# Nanobody design against a Pseudonocardiaceae metal-sulfur cluster biosynthetic enzyme

Target enzyme, possibly a single domain: MELTERVREALNTIIDPCSVVAGAPVGLVDLGLVRQLTVTPAPDGAAVLVRIGVTEPACLMGASFVVRAKEVLDAIPEISTVDVGLDHAADWTPDDIAPAYQLRLAEVRSTRGPTTDRKT

Starting nanobody, numbered sequentially along the chain: QVQLQESGGGLVQAGGSLRLSCAASGTTDNIVMMGWYRQAPGKEREFVAAIDILDILLYADSVKGRFTISRDNAKNTVYLQMNSLKPEDTAVYYCAVERGGGYYLGSSNYWGQGTQVTVSS

The two are predicted to dock like this:
């Protein structure tokens, strides 16, 4: 497996806590929150740069994702340097979510029912 | 709406300890993460520690081994035990709570007013 794909798989093990509450757990990659990923070969190991998006500014969860991403990538022996940070471009939308997960969200919505929609 | 009440800040000598508390009240269902940020004068606000609903503990590198985050679920309260304090830990410490949107992936952030921690040499 190529190093880039191993990096994406590792990042995708980082589960969004909001998705747990929603009943459909999802990793950062499938959530579309990995906004930049660069893997550069070097003689003493690869240099990896990751930029993680936020769904809103000043998000506590964004900082936690940066910490968790450093931890999972530091465990990969082929990586010599890791540069993880937030992407503050604020351009994430729900359309960035992987299609398979969008289908899971729709399925969870239909089984929970929208009873709160009628309580207005 | 979530309201946050912080306590436990103060003045302490280097090497000393403080324990910060933050109690959440109001609409506290679907809290997915509780944690702490800090901001020193002239610096950007930085992440310190957090605990999520899966009980995963997260620490900034600068505080690992010295600070311990914990929570009391019955009181919706998060604690930060700060040991071996250094002058560079001097900052306003903000409690932060993230509440998930439930069905959708959106979330709302709530912040305390901050509590001053001053570590003298």
């Amino acid at each position: 497996m190529e190093l880039t794909e191993r990096v994406r798989e590792a990042l995708n093990t980082i589960i969004d806590p909001c998705s747990v509450v929603a009943g459909a757990p999802v990793g950062l990659v499938d959530l579309g929150l990995v906004r930049q990923l660069t893997v550069t070969p070097a003689p003493d190991g690869a240099a990896v740069l990751v930029r993680i998006g936020v769904t809103e500014p000043a998000c506590l969860m964004g900082a936690s994702f940066v910490v968790r991403a450093k931890e999972v990538l530091d465990a990969i022996p082929e990586i010599s340097t890791v540069d993880v940070g937030l992407d503050h471009a604020a351009d994430w939308t729900p359309d960035d979510i992987a299609p398979a997960y969008q289908l899971r969200l729709a399925e969870v919505r239909s089984t929970r029912g929208p009873t709160t929609d009628r309580k207005t | 709406q979530v309201q946050l009440q912080e306590s436990g800040g103060g003045l302490v000598q280097a090497g000393g300890s403080l324990r910060l508390s933050c109690a959440a009240s109001g609409t506290t269902d679907n809290i997915v993460m509780m944690g702490w940020y800090r901001q020193a004068p002239g610096k950007e606000r930085e992440f310190v520690a957090a605990i999520d609903i899966l009980d995963i503990l997260l620490y900034a590198d600068s505080v690992k081994g010295r600070f311990t985050i914990s929570r009391d679920n019955a009181k919706n309260t998060v604690y930060l035990q700060m040991n071996s304090l250094k002058p560079e830990d001097t900052a306003v410490y903000y409690c932060a709570v993230e509440r998930g949107g439930g069905y959708y992936l959106g979330s709302s952030n709530y912040w305390g007013q901050g509590t001053q921690v001053t570590v003298s040499s």

Every structure, and every gain, loss or tie described here, was computed rather than measured.

## Step 1: M33L and L58Q

Together, M33L and L58Q were predicted to be neutral, so the starting design remained the reference, the best design so far. In CDR1, leucine kept methionine's contacts with target L60 and M61 but no longer reached S64. In CDR2, glutamine lay against target S64, V67 and R68 as leucine had, suggesting that this helix face accepted a polar neighbor.

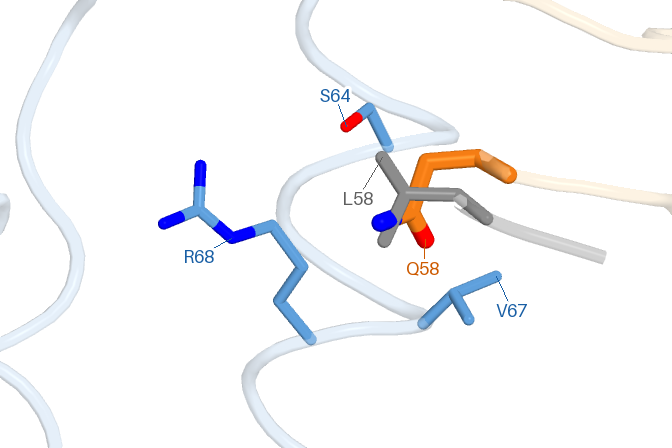
L58Q beside target S64, V67 and R68, with the old side chain gray, the new one orange and target residues blue. Dashes in these pictures mark polar contacts in a single prediction; some don't hold up in repeat predictions, and the text doesn't count them.

## Step 2: M33N, A96M, E98L and Y103H

These replacements were predicted to impair binding and were dropped. Binder M33, A96 and E98 had gathered around target L60 and M61, with E98 hydrogen-bonding to their backbone, while Y103 had touched target R109. The variant could not be placed reliably, leaving the cause unresolved.

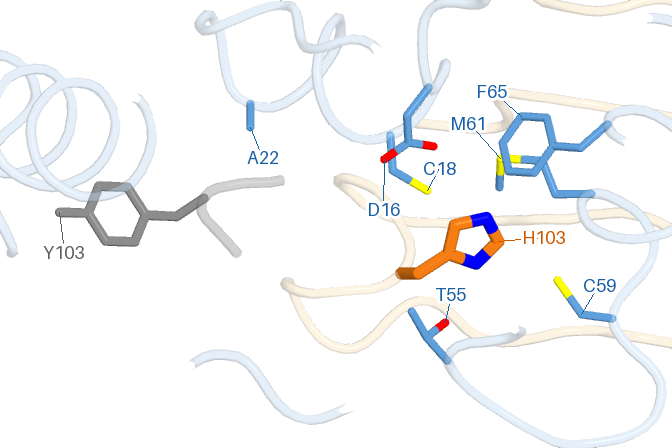
Y103H laid onto the earlier pose, with target residues including D16, C18, A22 and M61.

## Step 3: G35L, I53K, I56E and Y103Q

This variant was expected to be a far weaker binder and was discarded. Binder I53 had rested on target P17 and V20, I56 on R68 and Y103 on R109, while G35 had grazed L60. Adding charge at a nonpolar patch or bulk at the glycine may have hurt, but no dependable pose emerged to show it.

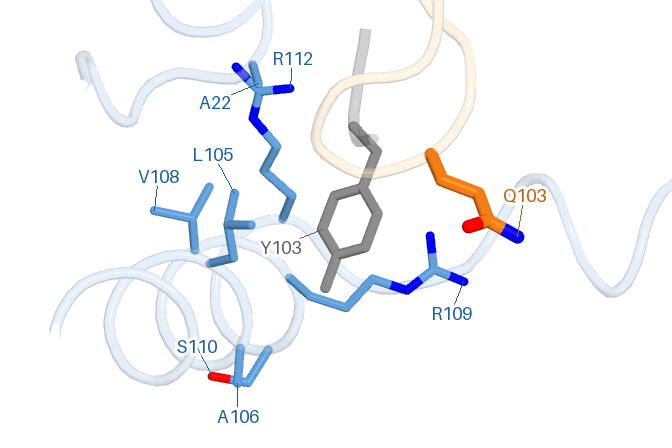
Y103Q laid onto the earlier pose, with target residues including A22, L105 and R109.

## Step 4: L58Y and G100S

The pair was predicted to improve binding greatly and became the reference. Tyrosine kept contact with target S64 and R68 but gave up V67. In CDR3, serine settled against target C18 and V21, where glycine had only brushed C18, and binder Y103 also reached target P114. A ring against arginine and a less flexible loop were both plausible benefits, but their shares could not be separated.

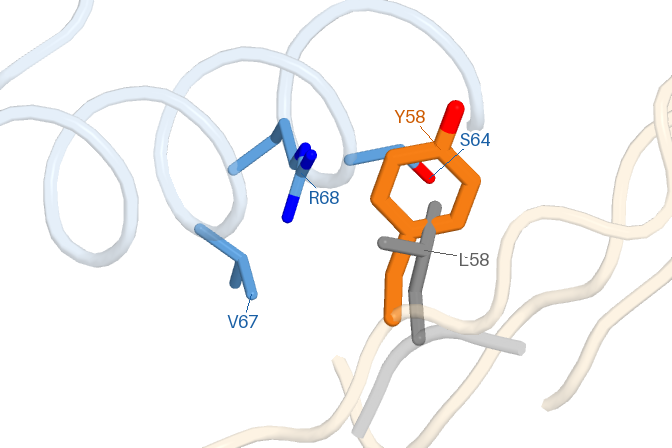
L58Y with target S64, V67 and R68.

## Step 5: M33F and N109Q

With M33F and N109Q, the design was predicted to bind about as well, and the reference stood. Phenylalanine covered target L60, M61 and S64 just as methionine had, and the longer glutamine made firmer contact with A58 and L60. The pose shifted: binder Y37 moved its hydrogen bond from the backbone of target C59 to that of L60, and binder W111 replaced F47 against L60. These exchanges may have canceled out.

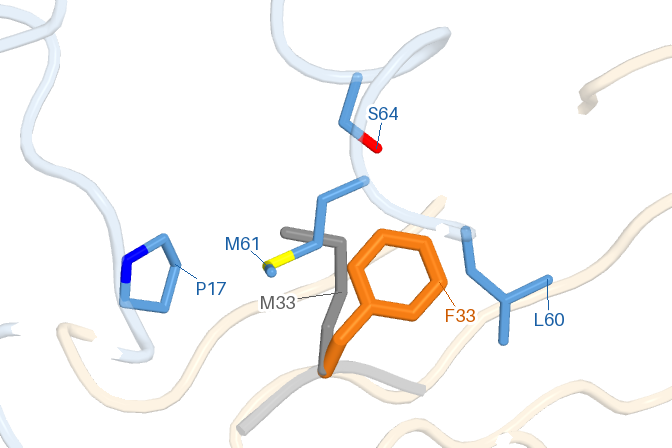
M33F with target P17, L60, M61 and S64.

## Step 6: M33F, M34S, E98L and N109Q

This combination was superior by the score and became the reference. F33 again covered target L60, M61 and S64, Q109 hydrogen-bonded to the backbone of L60, and S34 lost methionine's faint touch on L60. Leucine 98 traded glutamate's hydrogen bond to the target M61 backbone for nonpolar contact with both C18 and M61.

Since M33F and N109Q had been neutral without them, the comparison pointed to E98L, M34S or both. Removing a charge from between hydrophobic side chains was a plausible explanation, although E98L had also been part of the loss in step 2.

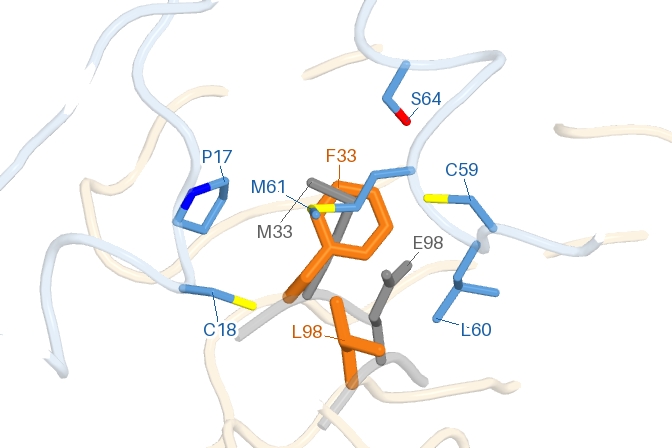
M33F and E98L with target residues including C18, L60, M61 and S64.

## Step 7: V32W, I56L, Y103S and Y104K

No real change in binding was predicted, and the set was not kept. The binder took a different pose, with W32 against target E9, N12 and T13 instead of valine's P17, C18 and V21. Binder L56 picked up target R68, S103 left R109, and K104 lost tyrosine's contacts with P94, I97 and L105. The tie therefore said little about these residues in the earlier pose.

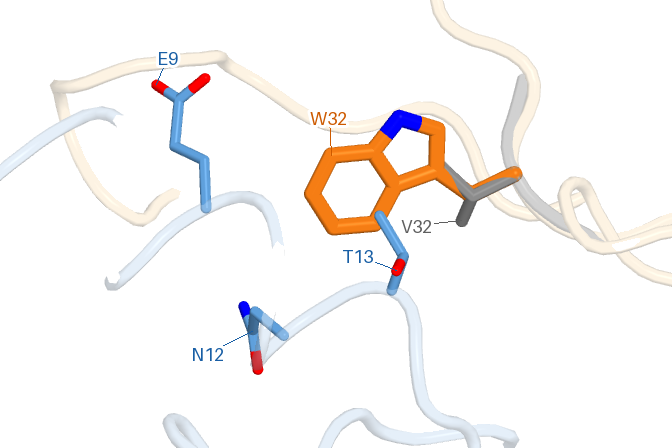
V32W with target E9, N12 and T13, the old binder laid onto the new pose.

## Step 8: F33M, D55G, S100F and Y104G

These replacements were predicted to be neutral and were left behind. In a shifted pose, methionine kept the ring's partners and added target P17, while F100 reached C18 as well as V21. Glycine 104 gave up most of tyrosine's contact, and binder position 55 stayed clear of the target. Gains near target C18 may have offset the missing tyrosine.

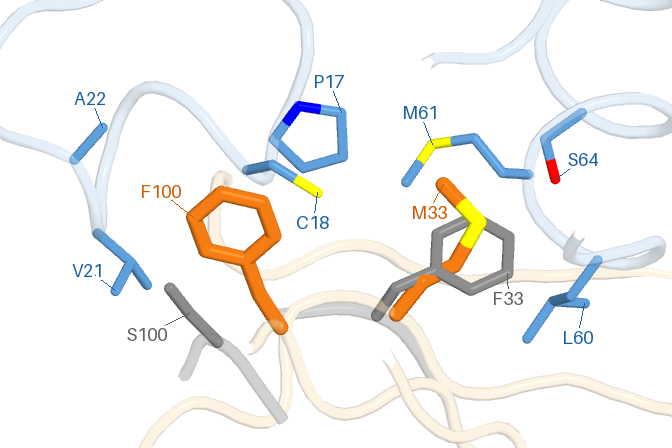
F33M and S100F with target residues including P17, C18, V21 and M61.

## Step 9: I53V, L54N, A96L and L98I

The variant was predicted to bind far worse and was rejected. V53 still met target P17 and V20, but polar N54 lost I15 and I98 lost C18. L96 remained against target L60, while binder F33 and Q109 lost, respectively, a contact and a hydrogen bond there. Crowding around L60 and thinner hydrophobic cover were both possible causes.

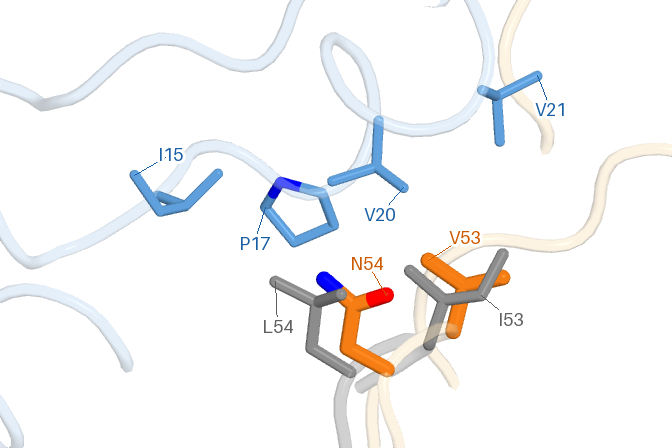
I53V and L54N with target I15, P17, V20 and V21.

## Step 10: L98T and S107L

This pair was predicted to be deleterious, so the reference held. Threonine only skimmed target L60 and M61, where leucine had bridged C18 and M61. L107 pressed more closely on target C18 and E56 than serine had. The shorter, more polar residue 98 may have left a gap, or the bulk at 107 may have been unwelcome beside a glutamate.

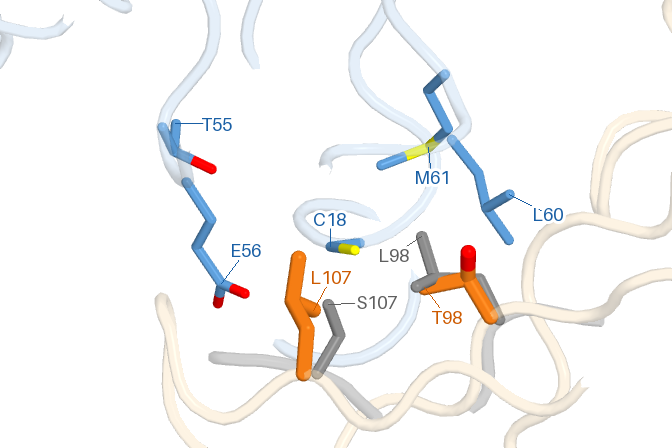
S107L and L98T with target C18, T55, E56, L60 and M61.

## Step 11: L54P, S100T, Y103F and L105Y

A far weaker binder was expected from these replacements, and none was kept. Proline lost leucine's hold on target I15 and V20, and binder residue 105 moved from target C18 and S19 to W92 and P94. T100 added target C18 and F103 retained R109, but binder N30 and V32 lost V21 and C18, respectively. The losses suggested a loosened grip along the target's I15 to V21 stretch.

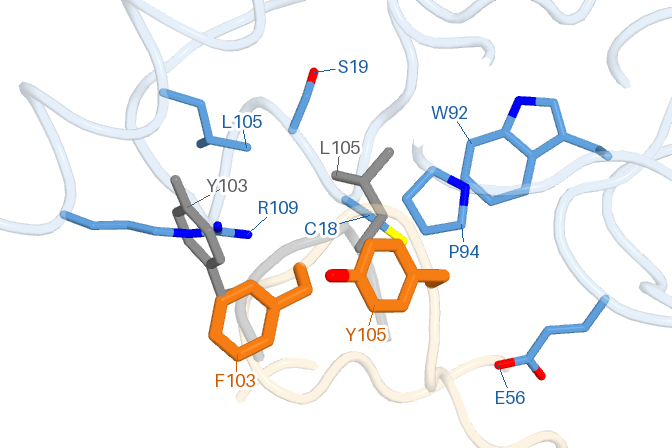
L105Y and Y103F with target residues including C18, S19, W92, P94 and R109.

## Step 12: F33E and Y104G

F33E with Y104G was inferior by the score and was dropped. Glutamate hydrogen-bonded to target S64 and still touched M61 but lost L60, while glycine abandoned P94, I97 and L105. Y104G had been tolerated in step 8, albeit among other changes, so the likelier cost was a charge beside the target's hydrophobic L60 and M61.

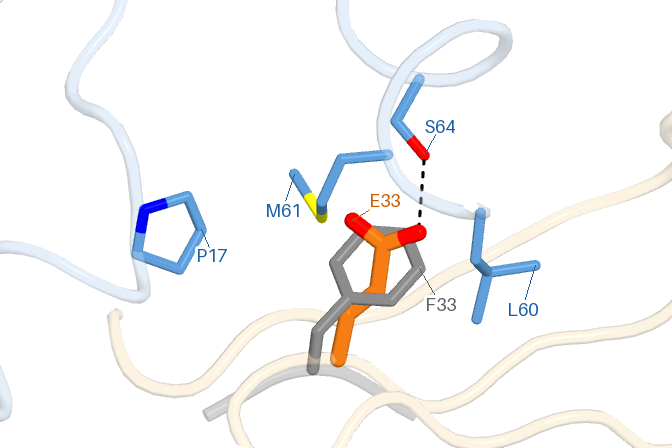
F33E with target P17, L60, M61 and S64.

## Step 13: L57R and S107G

These replacements were predicted to improve binding and gave a new reference. Neither new residue steadily touched the target, although serine had grazed C18 and E56. The gains lay elsewhere in CDR3: binder S100 reached target C18, Y104 reached L31, and L105 hydrogen-bonded to D16 through its backbone. Binder Q109 lost its bond to L60. Glycine may have let the loop settle, but a contribution from R57 could not be excluded.

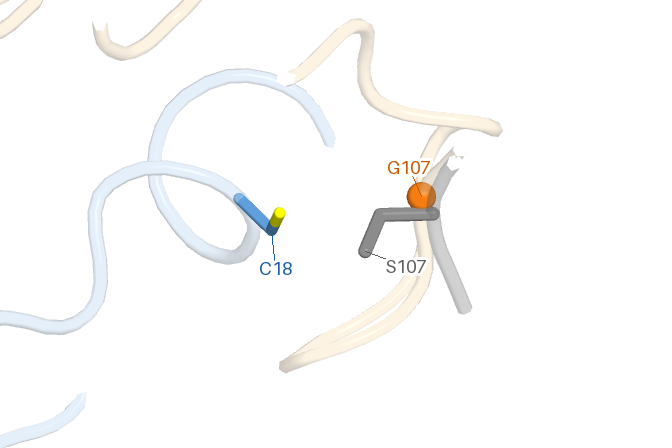
S107G with target C18.

## Step 14: Y58A and S100P

Predicted binding was essentially unchanged by this pair, and the reference stayed. Alanine touched target V67 as well as S64 and R68, while proline kept C18 but lost V21. With the ring gone, binder D52 formed a salt bridge with target R68, I56 also met R68, and D61 paired with target K70. These contacts may have compensated for the tyrosine.

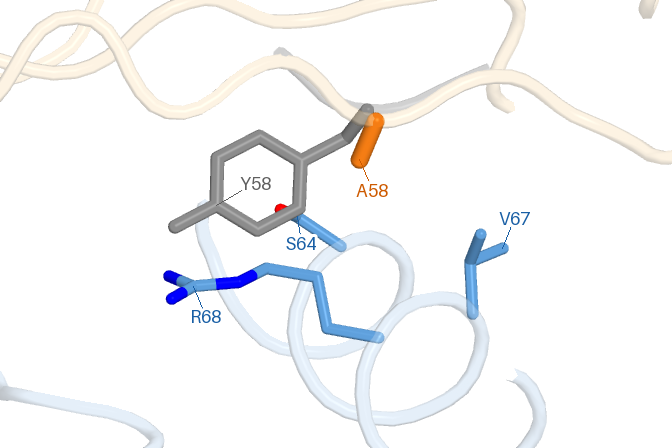
Y58A with target S64, V67 and R68.

## Step 15: I53V and Y58S

The variant was expected to be an equally strong binder and was not adopted. Valine preserved contact with target P17 and V20, making it a less likely cause of the loss in step 9. Serine hydrogen-bonded to target S64 and touched R68, which again engaged binder D52 and I56. The interface apparently did not depend on a ring at 58.

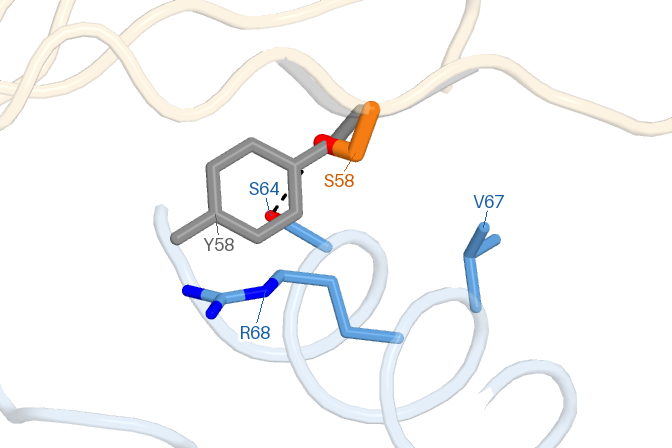
Y58S with target S64, V67 and R68.

## Step 16: F33I and Y58I

The two isoleucines were predicted to impair binding and were discarded. I33 kept target L60 but lost M61 and S64, whereas I58 kept tyrosine's partners and added V67. Binder L98 also lost target C18, and W111 lost L60. Given the tolerance already seen at 58, poorer coverage of M61 by the β-branched residue 33 was the likelier cause.

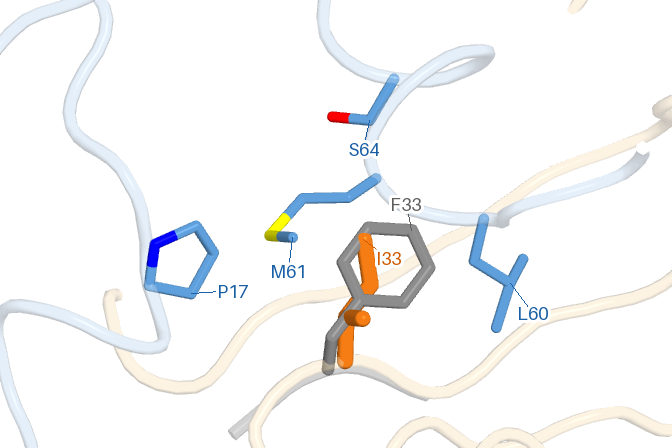
F33I with target P17, L60, M61 and S64.

## Step 17: Y58H and L105K

This design was predicted to bind worse, leaving the reference in place. Histidine held target R68 but not S64. Binder L105 had nestled among target D16, L31, L33, T55 and W92, whereas lysine made no lasting contact and the backbone hydrogen bond to D16 disappeared. A charge probably suited this largely hydrophobic site poorly, though neither replacement was tested alone.

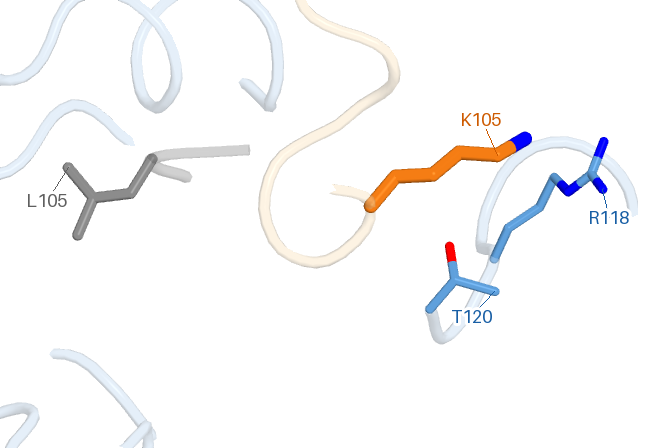
L105K with target R118 and T120, the old binder laid onto the new pose.

## The final design

The best design came from step 13 and carried M33F, M34S, L57R, L58Y, E98L, G100S, S107G and N109Q. It was predicted to bind far better than the start, with a confidently modelled interface.

Final sequence: QVQLQESGGGLVQAGGSLRLSCAASGTTDNIVFSGWYRQAPGKEREFVAAIDILDIRYYADSVKGRFTISRDNAKNTVYLQMNSLKPEDTAVYYCAVLRSGGYYLGGSQYWGQGTQVTVSS

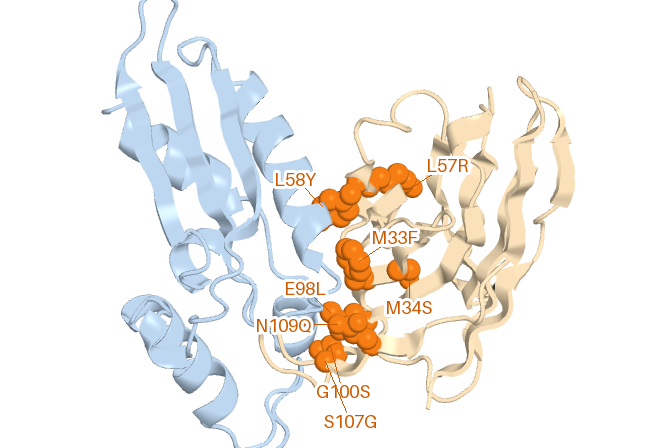
The final complex, with the target pale blue, the binder pale orange and side chains that differ from the start as orange spheres.

## What the predictions favored

The predictions favored hydrophobic cover over target L60 and M61: phenylalanine or methionine at binder 33 and leucine at 98, supported by Y37, A96, Q109 and W111. Leucine at 33 was also tolerated. Variants with asparagine, glutamate or isoleucine at 33, threonine or isoleucine at 98, or a larger residue at 96 all fared worse, always alongside other replacements.

The target's I15 to V21 stretch suited nonpolar side chains at binder 32, 53 and 54, with serine or several larger residues tolerated at 100. The best model also placed binder L105 by target L31, L33 and W92, with glycine nearby at 107. Designs that put lysine at 53 or 105, tyrosine at 105, asparagine or proline at 54, or leucine at 107 were disfavored.

The helix bearing target S64 and R68 was more permissive, accepting tyrosine, alanine or serine at binder 58, while binder K64 paired with target E71. Overall, the predictions favored keeping charge at such edges and preserving close hydrophobic contact around target C18, L60 and M61.